How an antibody Fv meets a helical surface on a bacterial DUF1844 protein

The surface covered here belongs to a DUF1844 domain-containing protein from bacteria. It consists mainly of two helical stretches joined by a short loop, with the chain's C-terminal tail lying alongside. It is a mixed surface: acidic and amide side chains alternate with greasy ones, so a binder has to satisfy charge and polarity while also covering hydrophobic patches. The binder is an antibody Fv, a heavy and a light variable domain. Every structure and every outcome described here is computed; none has been measured in the laboratory.

Target sequence: MPQGVDLEDLTPEERTRVEEAAREMAQVREQIASVPASEVIANHLMGFYELTAIHLSQDPPNLAEASVAIDAMRAVVEGLQGRLGNNEPTLVQALSQLQLAFVQLTDEHRGGNEAGARQAASARSDDDNPWTA

Starting binder sequence: VH: DVQLKQSGPGLVQPSQSLSITCTVSGFSLTSFYVHWVRQSPGKGLEWLGVIFYAGFPMYNAAFISRLTISKDNSKSQVFFKMNSLQANDTGIYYCGRGPLLNQMNYWGQGTSVTVSS VL: DIQMTQTTSSLSASLGDRVTISCRASQDIGNSLNWYQQKPDGTVKLLIYYTSKLQSGVPSRFSGSGSGTDYSLTISNLEQEDIATYFCQQSSSLPLTFGGGTKLEIK

Co-folded model of the target and the binder:
Amino acid sequence: MPQGVDLEDLTPEERTRVEEAAREMAQVREQIASVPASEVIANHLMGFYELTAIHLSQDPPNLAEASVAIDAMRAVVEGLQGRLGNNEPTLVQALSQLQLAFVQLTDEHRGGNEAGARQAASARSDDDNPWTA
Amino acid sequence: DVQLKQSGPGLVQPSQSLSITCTVSGFSLTSFYVHWVRQSPGKGLEWLGVIFYAGFPMYNAAFISRLTISKDNSKSQVFFKMNSLQANDTGIYYCGRGPLLNQMNYWGQGTSVTVSS
Amino acid sequence: DIQMTQTTSSLSASLGDRVTISCRASQDIGNSLNWYQQKPDGTVKLLIYYTSKLQSGVPSRFSGSGSGTDYSLTISNLEQEDIATYFCQQSSSLPLTFGGGTKLEIK
């Protein structure tokens, strides 16, 4: 176990804090190891969803960076089709919603229409509740 | 030592807003989700929403029109705001840490909220 | 939304008993089920995650089982400190949903 610090050099209080942190890390690792990988992967896919939504909601939308996040999510969802457990339908739907939003914003942006660009930016404005479960 | 400590008012007038701050210690908000749940006599435990590592919130559809969750990572604080409270919003509101998808492995102490009328 | 049902809202048992609390989901949740303990003072902690995995620091007298739509929490050798309300919660999909709770009392 790499510590970076020799426990014998610590005060009793410092040693207690280091030992507590190590136990917390061990608990987290055990929890992750004890559930199917598909549950942990689903969690990471919602992280890619988050990243996409952030870039699409910029003014103007950052389509280049959003496409990277969508492609990452798509690659995993398609590559693990049938293996994402009970979360799979939700993840497929979430990906589809992002792809649709991306295509719509790309069509408006590619058309060079300032009204379309303002409409897309308005749809992604900092609304208190932009997304729902 | 993982802790979530909640603050905020206990008595709220109808149509007013509820604000609760969840101050965390023993972990970084950049590495864990924080969920919000409430417990009411009529509906039991209800999940209200979650805030992700990078600050993206997701809300229960029933609350999305009046709920805002945000955070400040440098202050280790998560902010909960719900507008337009009514009597049936009376209950105990909790924040909780989620290291994995969709669980709360450490809970705040709860904030008892009474909406008079 | 996935509905979670705990048909027993209150349960009385004696110290040392084995107690089983049931939870049913409205659809298959693939073992994505957690159990929480709420003490009378309102404090809540995670007991069991992913149907049967014991959270660190939880006594081994707690165990969980089940699959598909039917799940249970078992407390062996009931102790005074186990007086609490027990909630199941599905973690299969958002929104997260909870059972109505089972309040455990000592006779």
């Amino acid at each position: 176990m790499p510590q970076g610090v020799d426990l014998e050099d610590l005060t009793p209080e410092e040693r207690t804090r280091v030992e507590e942190a190590a136990r917390e890390m061990a608990q987290v690792r055990e929890q992750i190891a004890s559930v199917p990988a598909s549950e942990v992967i689903a969690n990471h896919l919602m992280g890619f969803y988050e990243l996409t939504a952030i870039h699409l909601s910029q003014d103007p939308p950052n389509l280049a960076e959003a496409s990277v996040a969508i492609d990452a999510m798509r690659a995993v969802v398609e590559g693990l089709q049938g293996r994402l457990g009970n979360n799979e339908p939700t993840l497929v739907q979430a990906l589809s919603q992002l792809q649709l939003a991306f295509v719509q914003l790309t069509d408006e942006h590619r058309g060079g229409n300032e009204a379309g660009a303002r409409q897309a930016a308005s749809a992604r404005s900092d609304d208190d509740n932009p997304w729902t479960a | 030592d993982v802790q979530l400590k909640q603050s905020g008012p206990g008595l709220v007038q109808p149509s007013q807003s509820l604000s609760i701050t969840c101050t965390v210690s023993g972990f970084s908000l950049t590495s864990f989700y924080v969920h919000w749940v409430r417990q009411s006599p009529g509906k039991g435990l209800e999940w209200l929403g979650v805030i992700f590592y990078a600050g993206f919130p997701m809300y229960n559809a029933a609350f999305i029109s009046r709920l805002t969750i945000s955070k400040d990572n440098s202050k280790s604080q998560v902010f909960f705001k719900m507008n337009s409270l009514q009597a049936n919003d009376t209950g105990i509101y909790y924040c909780g840490r989620g290291p994995l998808l969709n669980q709360m492995n450490y809970w705040g102490q709860g904030t008892s909220v009474t909406v008079s009328s | 939304d996935i509905q979670m049902t705990q048909t027993t809202s209150s349960l009385s048992a004696s110290l040392g008993d084995r107690v089983t609390i049931s939870c049913r989901a409205s659809q298959d949740i693939g073992n994505s089920l957690n159990w929480y303990q709420q003490k009378p003072d309102g404090t809540v902690k995670l007991l069991i995650y992913y149907t049967s995995k014991l959270q660190s620091g939880v006594p081994s007298r707690f165990s969980g089982s089940g699959s598909g739509t039917d799940y249970s929490l078992t407390i062996s050798n009931l102790e005074q400190e186990d007086i609490a309300t027990y909630f199941c919660q599905q973690s299969s999909s958002l929104p997260l949903t909870f059972g109505g709770g089972t309040k455990l009392e000592i006779k």

Residues are numbered sequentially along each chain. In the starting model, the heavy chain covers much of the second helical stretch. Its Tyr33 hydrogen-bonds to Asn43 of the target, Phe52 lies against Met46 and Glu50, and Phe56 reaches Tyr49, Glu50, Ala53 and Trp131. Heavy Arg97 forms a salt bridge with target Glu24. The light chain sits over the connecting loop, where its Tyr49 and Tyr50 meet Val35, and Tyr50 also covers Pro36. This starting binder is the first parent sequence.

The first variant combines heavy leucine 100 to methionine, light serine 56 to tyrosine and light serine 93 to lysine. In the parent, heavy Leu100 rests against target Ile32, light Ser56 hydrogen-bonds to Gln27, and light Ser93 is only marginally in contact with Asn87 and Thr90. The variant is predicted to strengthen binding and becomes the parent sequence. Met100 now lies against Val40 and Asn43, while Tyr56 covers Gln27 without the hydrogen bond. Lys93 finds no lasting partner. Heavy Leu101 gains a backbone hydrogen bond to Asn43 and contact with Met46, though heavy Met58 leaves Met46. Larger side chains at 100 and 56 may cover more surface, but the three contributions cannot be separated.

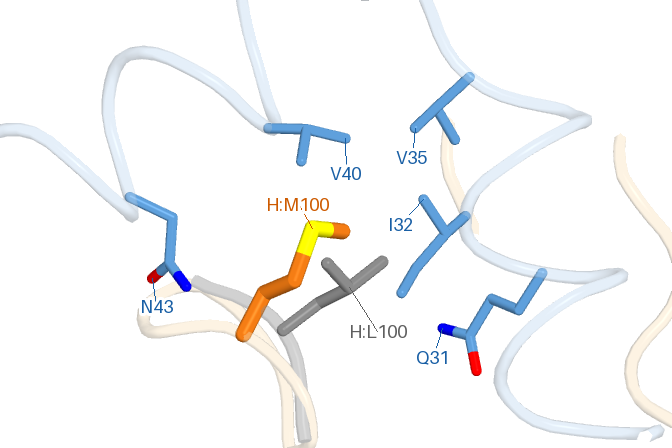
Heavy leucine 100 to methionine, with the old side chain in gray, the new one in orange and target residues Gln31, Ile32, Val35, Val40 and Asn43 in blue. Here and below, any dashes link polar atoms that lie close in one sampled model; the description keeps to bonds found in a majority of the models.

The next variant pairs heavy arginine 97 to histidine with light tyrosine 56 to asparagine. Arg97 holds the salt bridge to target Glu24, and Tyr56 lies over Gln27. Predicted affinity is lower, and the parent sequence stands. The model does not settle on a reliable arrangement, so new contacts cannot be read from it. Histidine carries less positive charge than arginine at neutral pH, which may leave Glu24 poorly matched, but the loss of the tyrosine ring could matter as well.

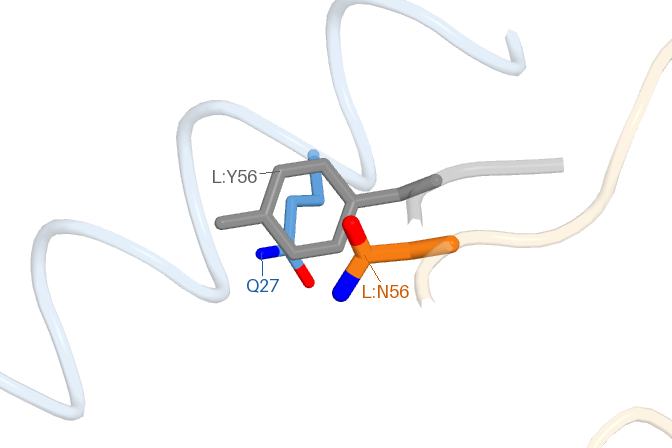
Light tyrosine 56 to asparagine, shown beside target Gln27.

A single substitution, light tyrosine 56 to serine, tests the position over Gln27 alone. It is predicted to bind worse than the parent, which is kept. Again the modelled placement is too uncertain to yield contacts. Because nothing else changes, the loss belongs to this position in this sequence; a likely reason is that serine is too small to cover Gln27 as the tyrosine ring does.

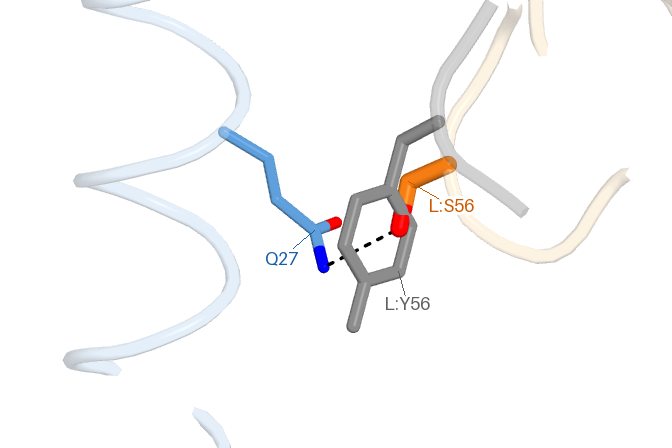
Light tyrosine 56 to serine, shown beside target Gln27.

Light tyrosine 56 to histidine, also made alone, puts a smaller, more polar ring over Gln27. Predicted affinity is essentially unchanged, and the parent sequence keeps its tyrosine. His56 still lies against Gln27 and adds a hydrogen bond to it, while heavy Met58 picks up contact with target Tyr49. The new hydrogen bond may simply offset what the larger tyrosine ring provides.

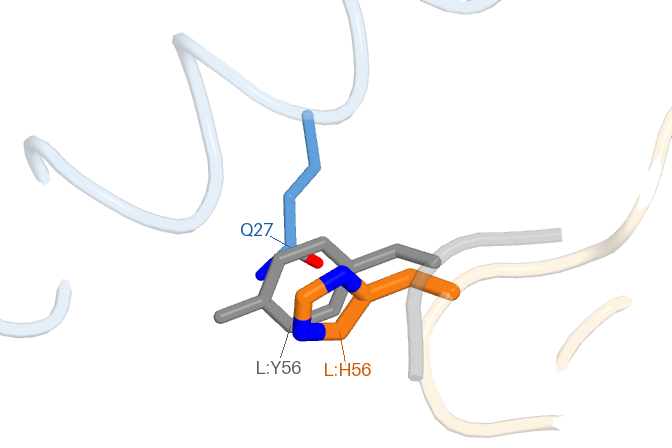
Light tyrosine 56 to histidine, shown beside target Gln27.

Another variant carries heavy asparagine 102 to arginine, light aspartate 28 to histidine and light tyrosine 50 to isoleucine. In the parent, heavy Asn102 hydrogen-bonds to target Glu39, light Asp28 has slight contact with Asn86, and light Tyr50 covers Val35, Pro36 and Glu39. The variant is expected to be a much weaker binder and is set aside. No dependable pose emerges. Isoleucine lacks the aromatic ring and hydroxyl of Tyr50, which may suit this mixed patch less well, but the model cannot divide the loss among three substitutions.

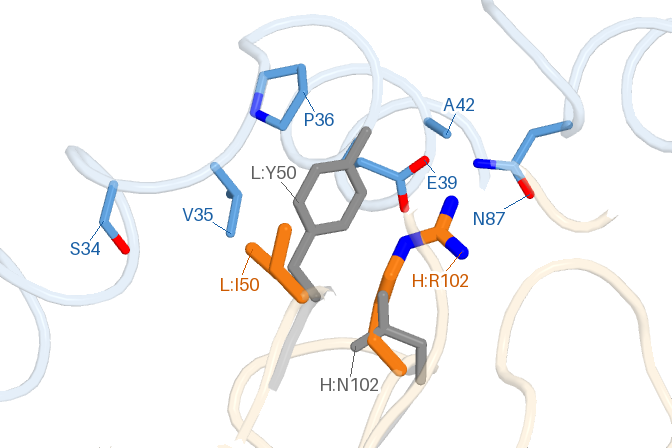
Light tyrosine 50 to isoleucine and heavy asparagine 102 to arginine, with the variant laid onto the earlier design's pose near target Ser34, Val35, Pro36, Glu39, Ala42 and Asn87.

Heavy tyrosine 59 to aspartate, light tyrosine 50 to methionine and light lysine 53 to arginine come together in the following variant. Heavy Tyr59 has only light contact with Asn129, Trp131 and Thr132 in the target's tail, light Tyr50 covers Val35, Pro36 and Glu39, and light Lys53 rests on Ser34. The combination is predicted to impair binding severely, so the parent sequence is unchanged. The pose is unreliable here too. Aspartate replaces an aromatic ring with a negative charge beside Trp131, a plausible cost, though the other two changes may share it.

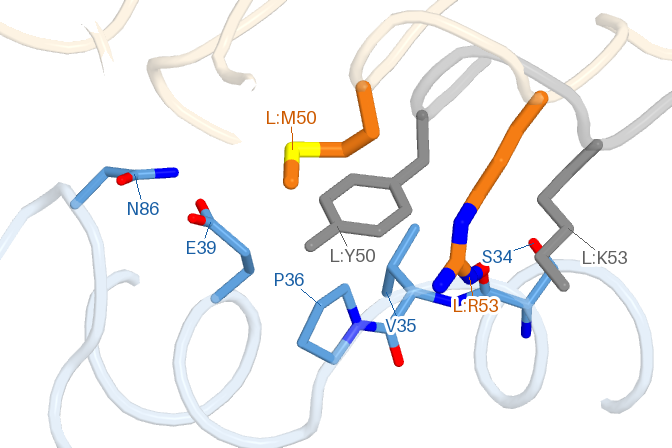
Light tyrosine 50 to methionine and light lysine 53 to arginine, near target Ser34, Val35, Pro36, Glu39 and Asn86.

Heavy alanine 54 to leucine is made alone. Ala54 sits over the second helical stretch, where its backbone hydrogen-bonds to target Glu50 but its small side chain adds little. The variant is predicted to bind better and becomes the parent sequence. Leu54 keeps the backbone hydrogen bond, and its side chain now reaches both Glu50 and Ile54. The simplest reading is that a larger nonpolar side chain covers Ile54, which alanine leaves exposed.

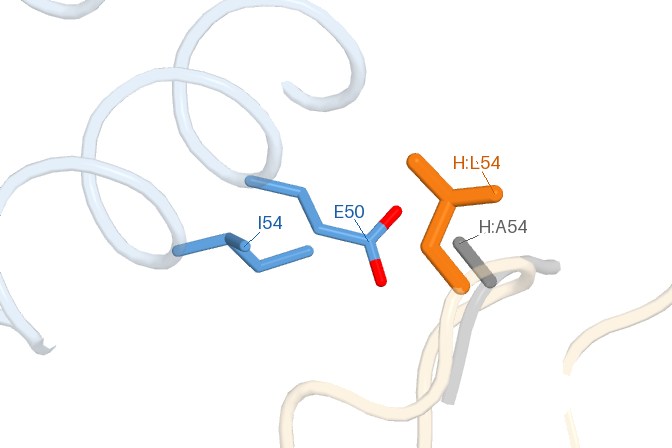
Heavy alanine 54 to leucine, shown with target Glu50 and Ile54.

Next, heavy tyrosine 53 to lysine is combined with light tyrosine 56 to histidine. Heavy Tyr53 is in marginal contact with Asn43 and Glu50, and light Tyr56 covers Gln27. Predicted affinity is higher, and both substitutions are carried forward. Lys53 has only slight contact with Glu50, His56 hydrogen-bonds to Gln27 while still lying against it, and the backbone of light Asp28 gains a hydrogen bond to Asn86. Lysine's positive charge near Glu50 may help. The histidine made little difference alone in an earlier parent, which points towards lysine without proving its role.

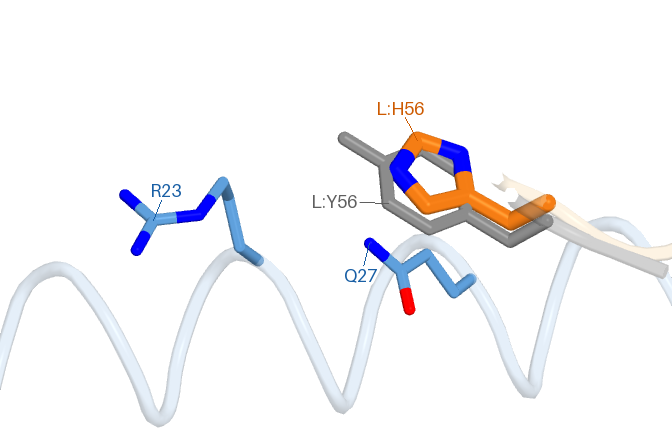
Light tyrosine 56 to histidine, shown with target Arg23 and Gln27.

The variant that follows has heavy phenylalanine 52 to threonine, heavy phenylalanine 56 to leucine and light tyrosine 50 to glutamate. Heavy Phe52 lies against Met46 and Glu50; heavy Phe56 covers Tyr49, Glu50 and Ala53 and hydrogen-bonds to Glu50 through its backbone; light Tyr50 covers Val35, Pro36 and Glu39. Binding is predicted to weaken greatly, and the parent sequence remains. The model offers no trustworthy pose. Two aromatic rings are lost from a greasy patch and a negative charge is placed near Glu39, any of which could be harmful.

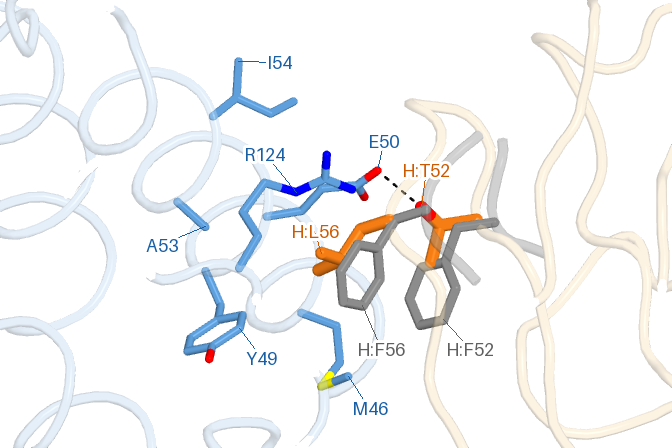
Heavy phenylalanine 56 to leucine and heavy phenylalanine 52 to threonine, near target Met46, Tyr49, Glu50, Ala53, Ile54 and Arg124.

Light tyrosine 50 to arginine is tested by itself, at the position covering Val35, Pro36 and Glu39. The variant is expected to be a weaker binder, and tyrosine is retained. Yet Arg50 keeps all three contacts and adds a salt bridge with Glu39. Elsewhere, heavy Met58 reaches Trp131, heavy Ala61 reaches Ala133, and the backbone hydrogen bond to Asn86 passes from light Asp28 to light Ile29. These contacts do not explain the loss.

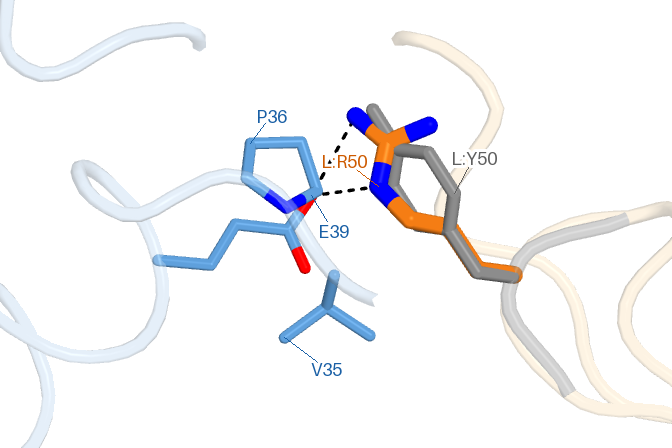
Light tyrosine 50 to arginine, with the old binder laid onto the new pose near target Val35, Pro36 and Glu39.

Heavy leucine 101 to phenylalanine and light tyrosine 49 to histidine form another pair. Heavy Leu101 hydrogen-bonds to Asn43 through its backbone and touches Met46; light Tyr49 lies against Gln31 and Val35 and hydrogen-bonds to Ser34. The pair is predicted to bind worse and is not adopted. Phe101 keeps its hydrogen bond and adds contact with Asn43, but heavy Tyr33 loses its own packing there. Heavy Phe56 gains Ile54, and His49 keeps Gln31 and Ser34 but gives up Val35. The smaller, more polar histidine may cover Val35 less well, although the two substitutions remain entangled.

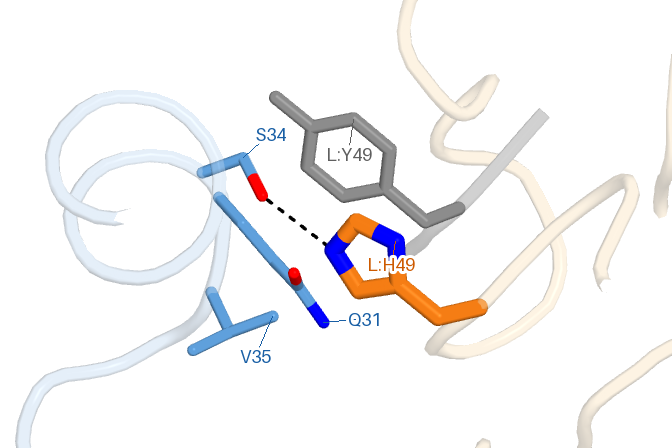
Light tyrosine 49 to histidine, shown with target Gln31, Ser34 and Val35.

In the next variant, light serine 32 to isoleucine accompanies light glutamine 55 to proline. Ser32 hydrogen-bonds to target Glu39, while Gln55 only grazes Gln31. Together they are predicted to weaken binding, leaving the parent sequence in place. Ile32 lies against Glu39 but cannot hydrogen-bond through its side chain, and Pro55 makes no lasting contact. Light His56 also loses its hydrogen bond to Gln27, while heavy Met58 gains Trp131. A nonpolar side chain against a charged one is a probable cost, though proline's share is unknown.

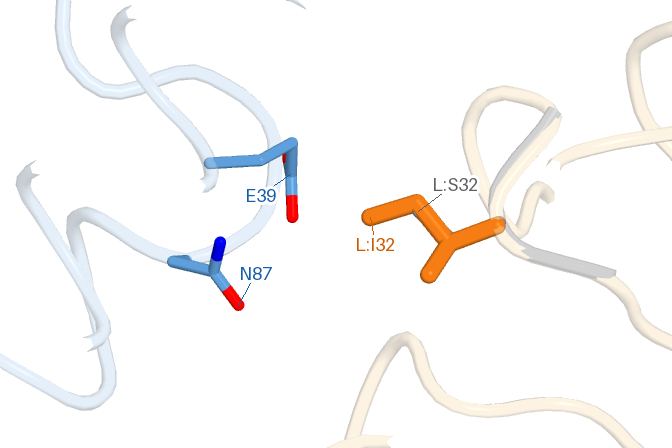
Light serine 32 to isoleucine, with the old binder laid onto the new pose near target Glu39 and Asn87.

Heavy proline 99 to isoleucine is now joined by light histidine 56 to tyrosine. Pro99 has only slight contact with Val28, Gln31 and Asn43, and His56 both touches and hydrogen-bonds to Gln27. The variant is predicted to improve binding and becomes the parent sequence. Ile99 settles against Val28, Gln31 and Ile32, and Tyr56 covers Gln27 without the hydrogen bond. Heavy Ile64 gains Asn129, whereas heavy Gln103 loses its hydrogen bond to Gln31. Isoleucine's nonpolar bulk suits Val28 and Ile32, a likely but not isolated source of the gain.

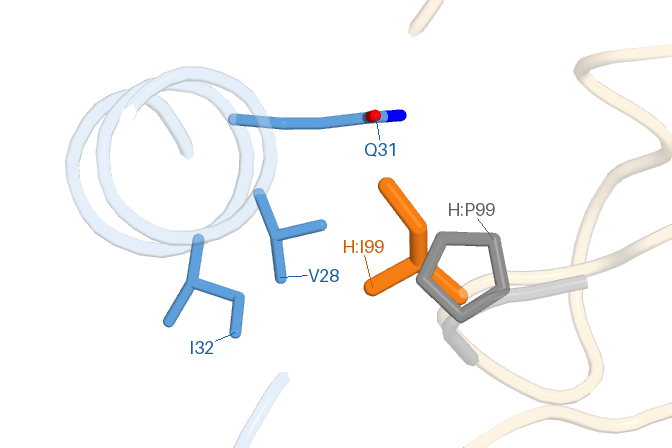
Heavy proline 99 to isoleucine, shown with target Val28, Gln31 and Ile32.

A further variant brings together heavy methionine 58 to phenylalanine, heavy isoleucine 99 to phenylalanine and light lysine 53 to asparagine. Met58 touches Tyr49, Trp131 and Ala133; Ile99 covers Val28, Gln31 and Ile32; Lys53 rests on Ser34. Predicted affinity is lower, and the parent is retained. Phe58 loses Ala133, Phe99 loses Gln31, and Asn53 has only a faint contact with Ser34. Heavy Trp47 and Ile64 also lose Ala133 and Asn129, respectively. Heavy Gln103 regains its hydrogen bond to Gln31, while light Tyr49 exchanges its hydrogen bond to Ser34 for packing. Reduced contact with the target's tail may contribute, but no single substitution can be blamed.

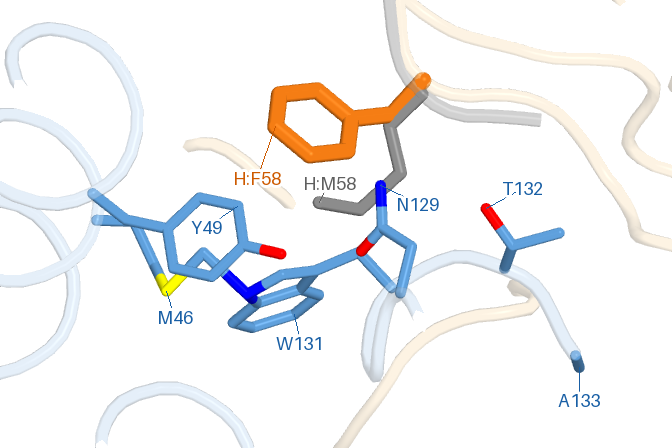
Heavy methionine 58 to phenylalanine, near target Met46, Tyr49, Asn129, Trp131, Thr132 and Ala133.

Heavy leucine 54 to isoleucine and light tyrosine 49 to glutamate are introduced together. Leu54 covers Glu50 and Ile54 and keeps a backbone hydrogen bond to Glu50; Tyr49 meets Gln31 and Val35 and hydrogen-bonds to Ser34. The variant is predicted to bind far worse, and the parent sequence stands. No reliable pose is available. A negative charge is a poor match for nonpolar Val35, but the effect of isoleucine cannot be judged separately.

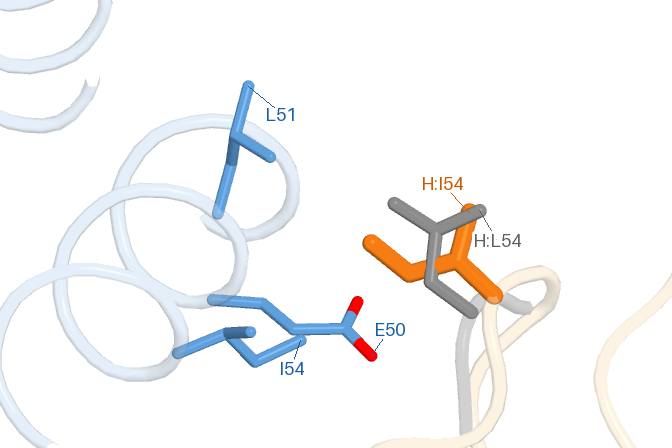
Heavy leucine 54 to isoleucine, shown with target Glu50, Leu51 and Ile54.

The overall best is therefore the parent sequence that gained heavy Ile99 and light Tyr56. It is predicted to bind far better than the starting binder, from which it differs by heavy Lys53, Leu54, Ile99 and Met100 and light Tyr56 and Lys93.

Best binder sequence: VH: DVQLKQSGPGLVQPSQSLSITCTVSGFSLTSFYVHWVRQSPGKGLEWLGVIFKLGFPMYNAAFISRLTISKDNSKSQVFFKMNSLQANDTGIYYCGRGIMLNQMNYWGQGTSVTVSS VL: DIQMTQTTSSLSASLGDRVTISCRASQDIGNSLNWYQQKPDGTVKLLIYYTSKLQYGVPSRFSGSGSGTDYSLTISNLEQEDIATYFCQQSSKLPLTFGGGTKLEIK

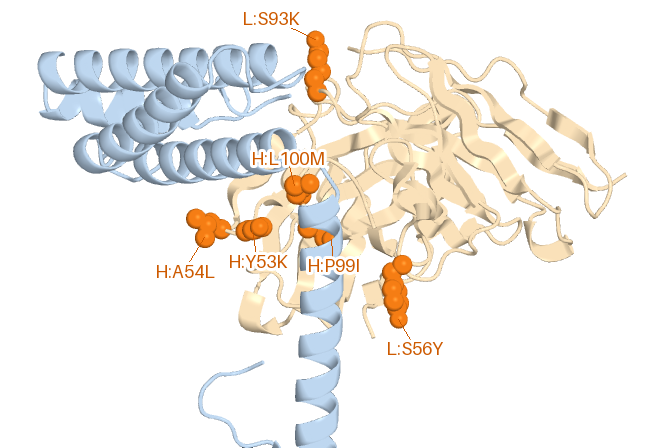
The whole complex, with the target in pale blue, the binder in pale orange and the side chains that differ from the start as orange spheres.

For this target, the predictions favor a heavy chain that covers the second helical stretch with nonpolar and aromatic side chains. Leucine at heavy 54 has the clearest support, since it improves on alanine by itself. Phe52 and Phe56 anchor the same area, and replacing both, along with light Tyr50, goes with a large predicted loss. Isoleucine at heavy 99 suits the patch around Val28 and Ile32, and methionine at heavy 100 suits Val40, though both arrive in combinations. Arginine at heavy 97 offers the charge that Glu24 calls for, and lysine at heavy 53 may complement Glu50.

On the light chain, the predictions favor tyrosine at 50: arginine is worse alone despite its salt bridge, and isoleucine, methionine and glutamate appear only in much weaker combinations. Position 56 favors a ring over Gln27, with tyrosine and histidine nearly equivalent and serine worse when tested alone in a tyrosine-bearing parent. Tyrosine at 49 and a small polar residue at 32 fit Val35 and Glu39, respectively, but their replacements are never tested singly. The changes to avoid are shrinking the side chain over Gln27, placing acidic groups beside Val35 or Glu39, and assuming that an added salt bridge or hydrogen bond must improve predicted binding.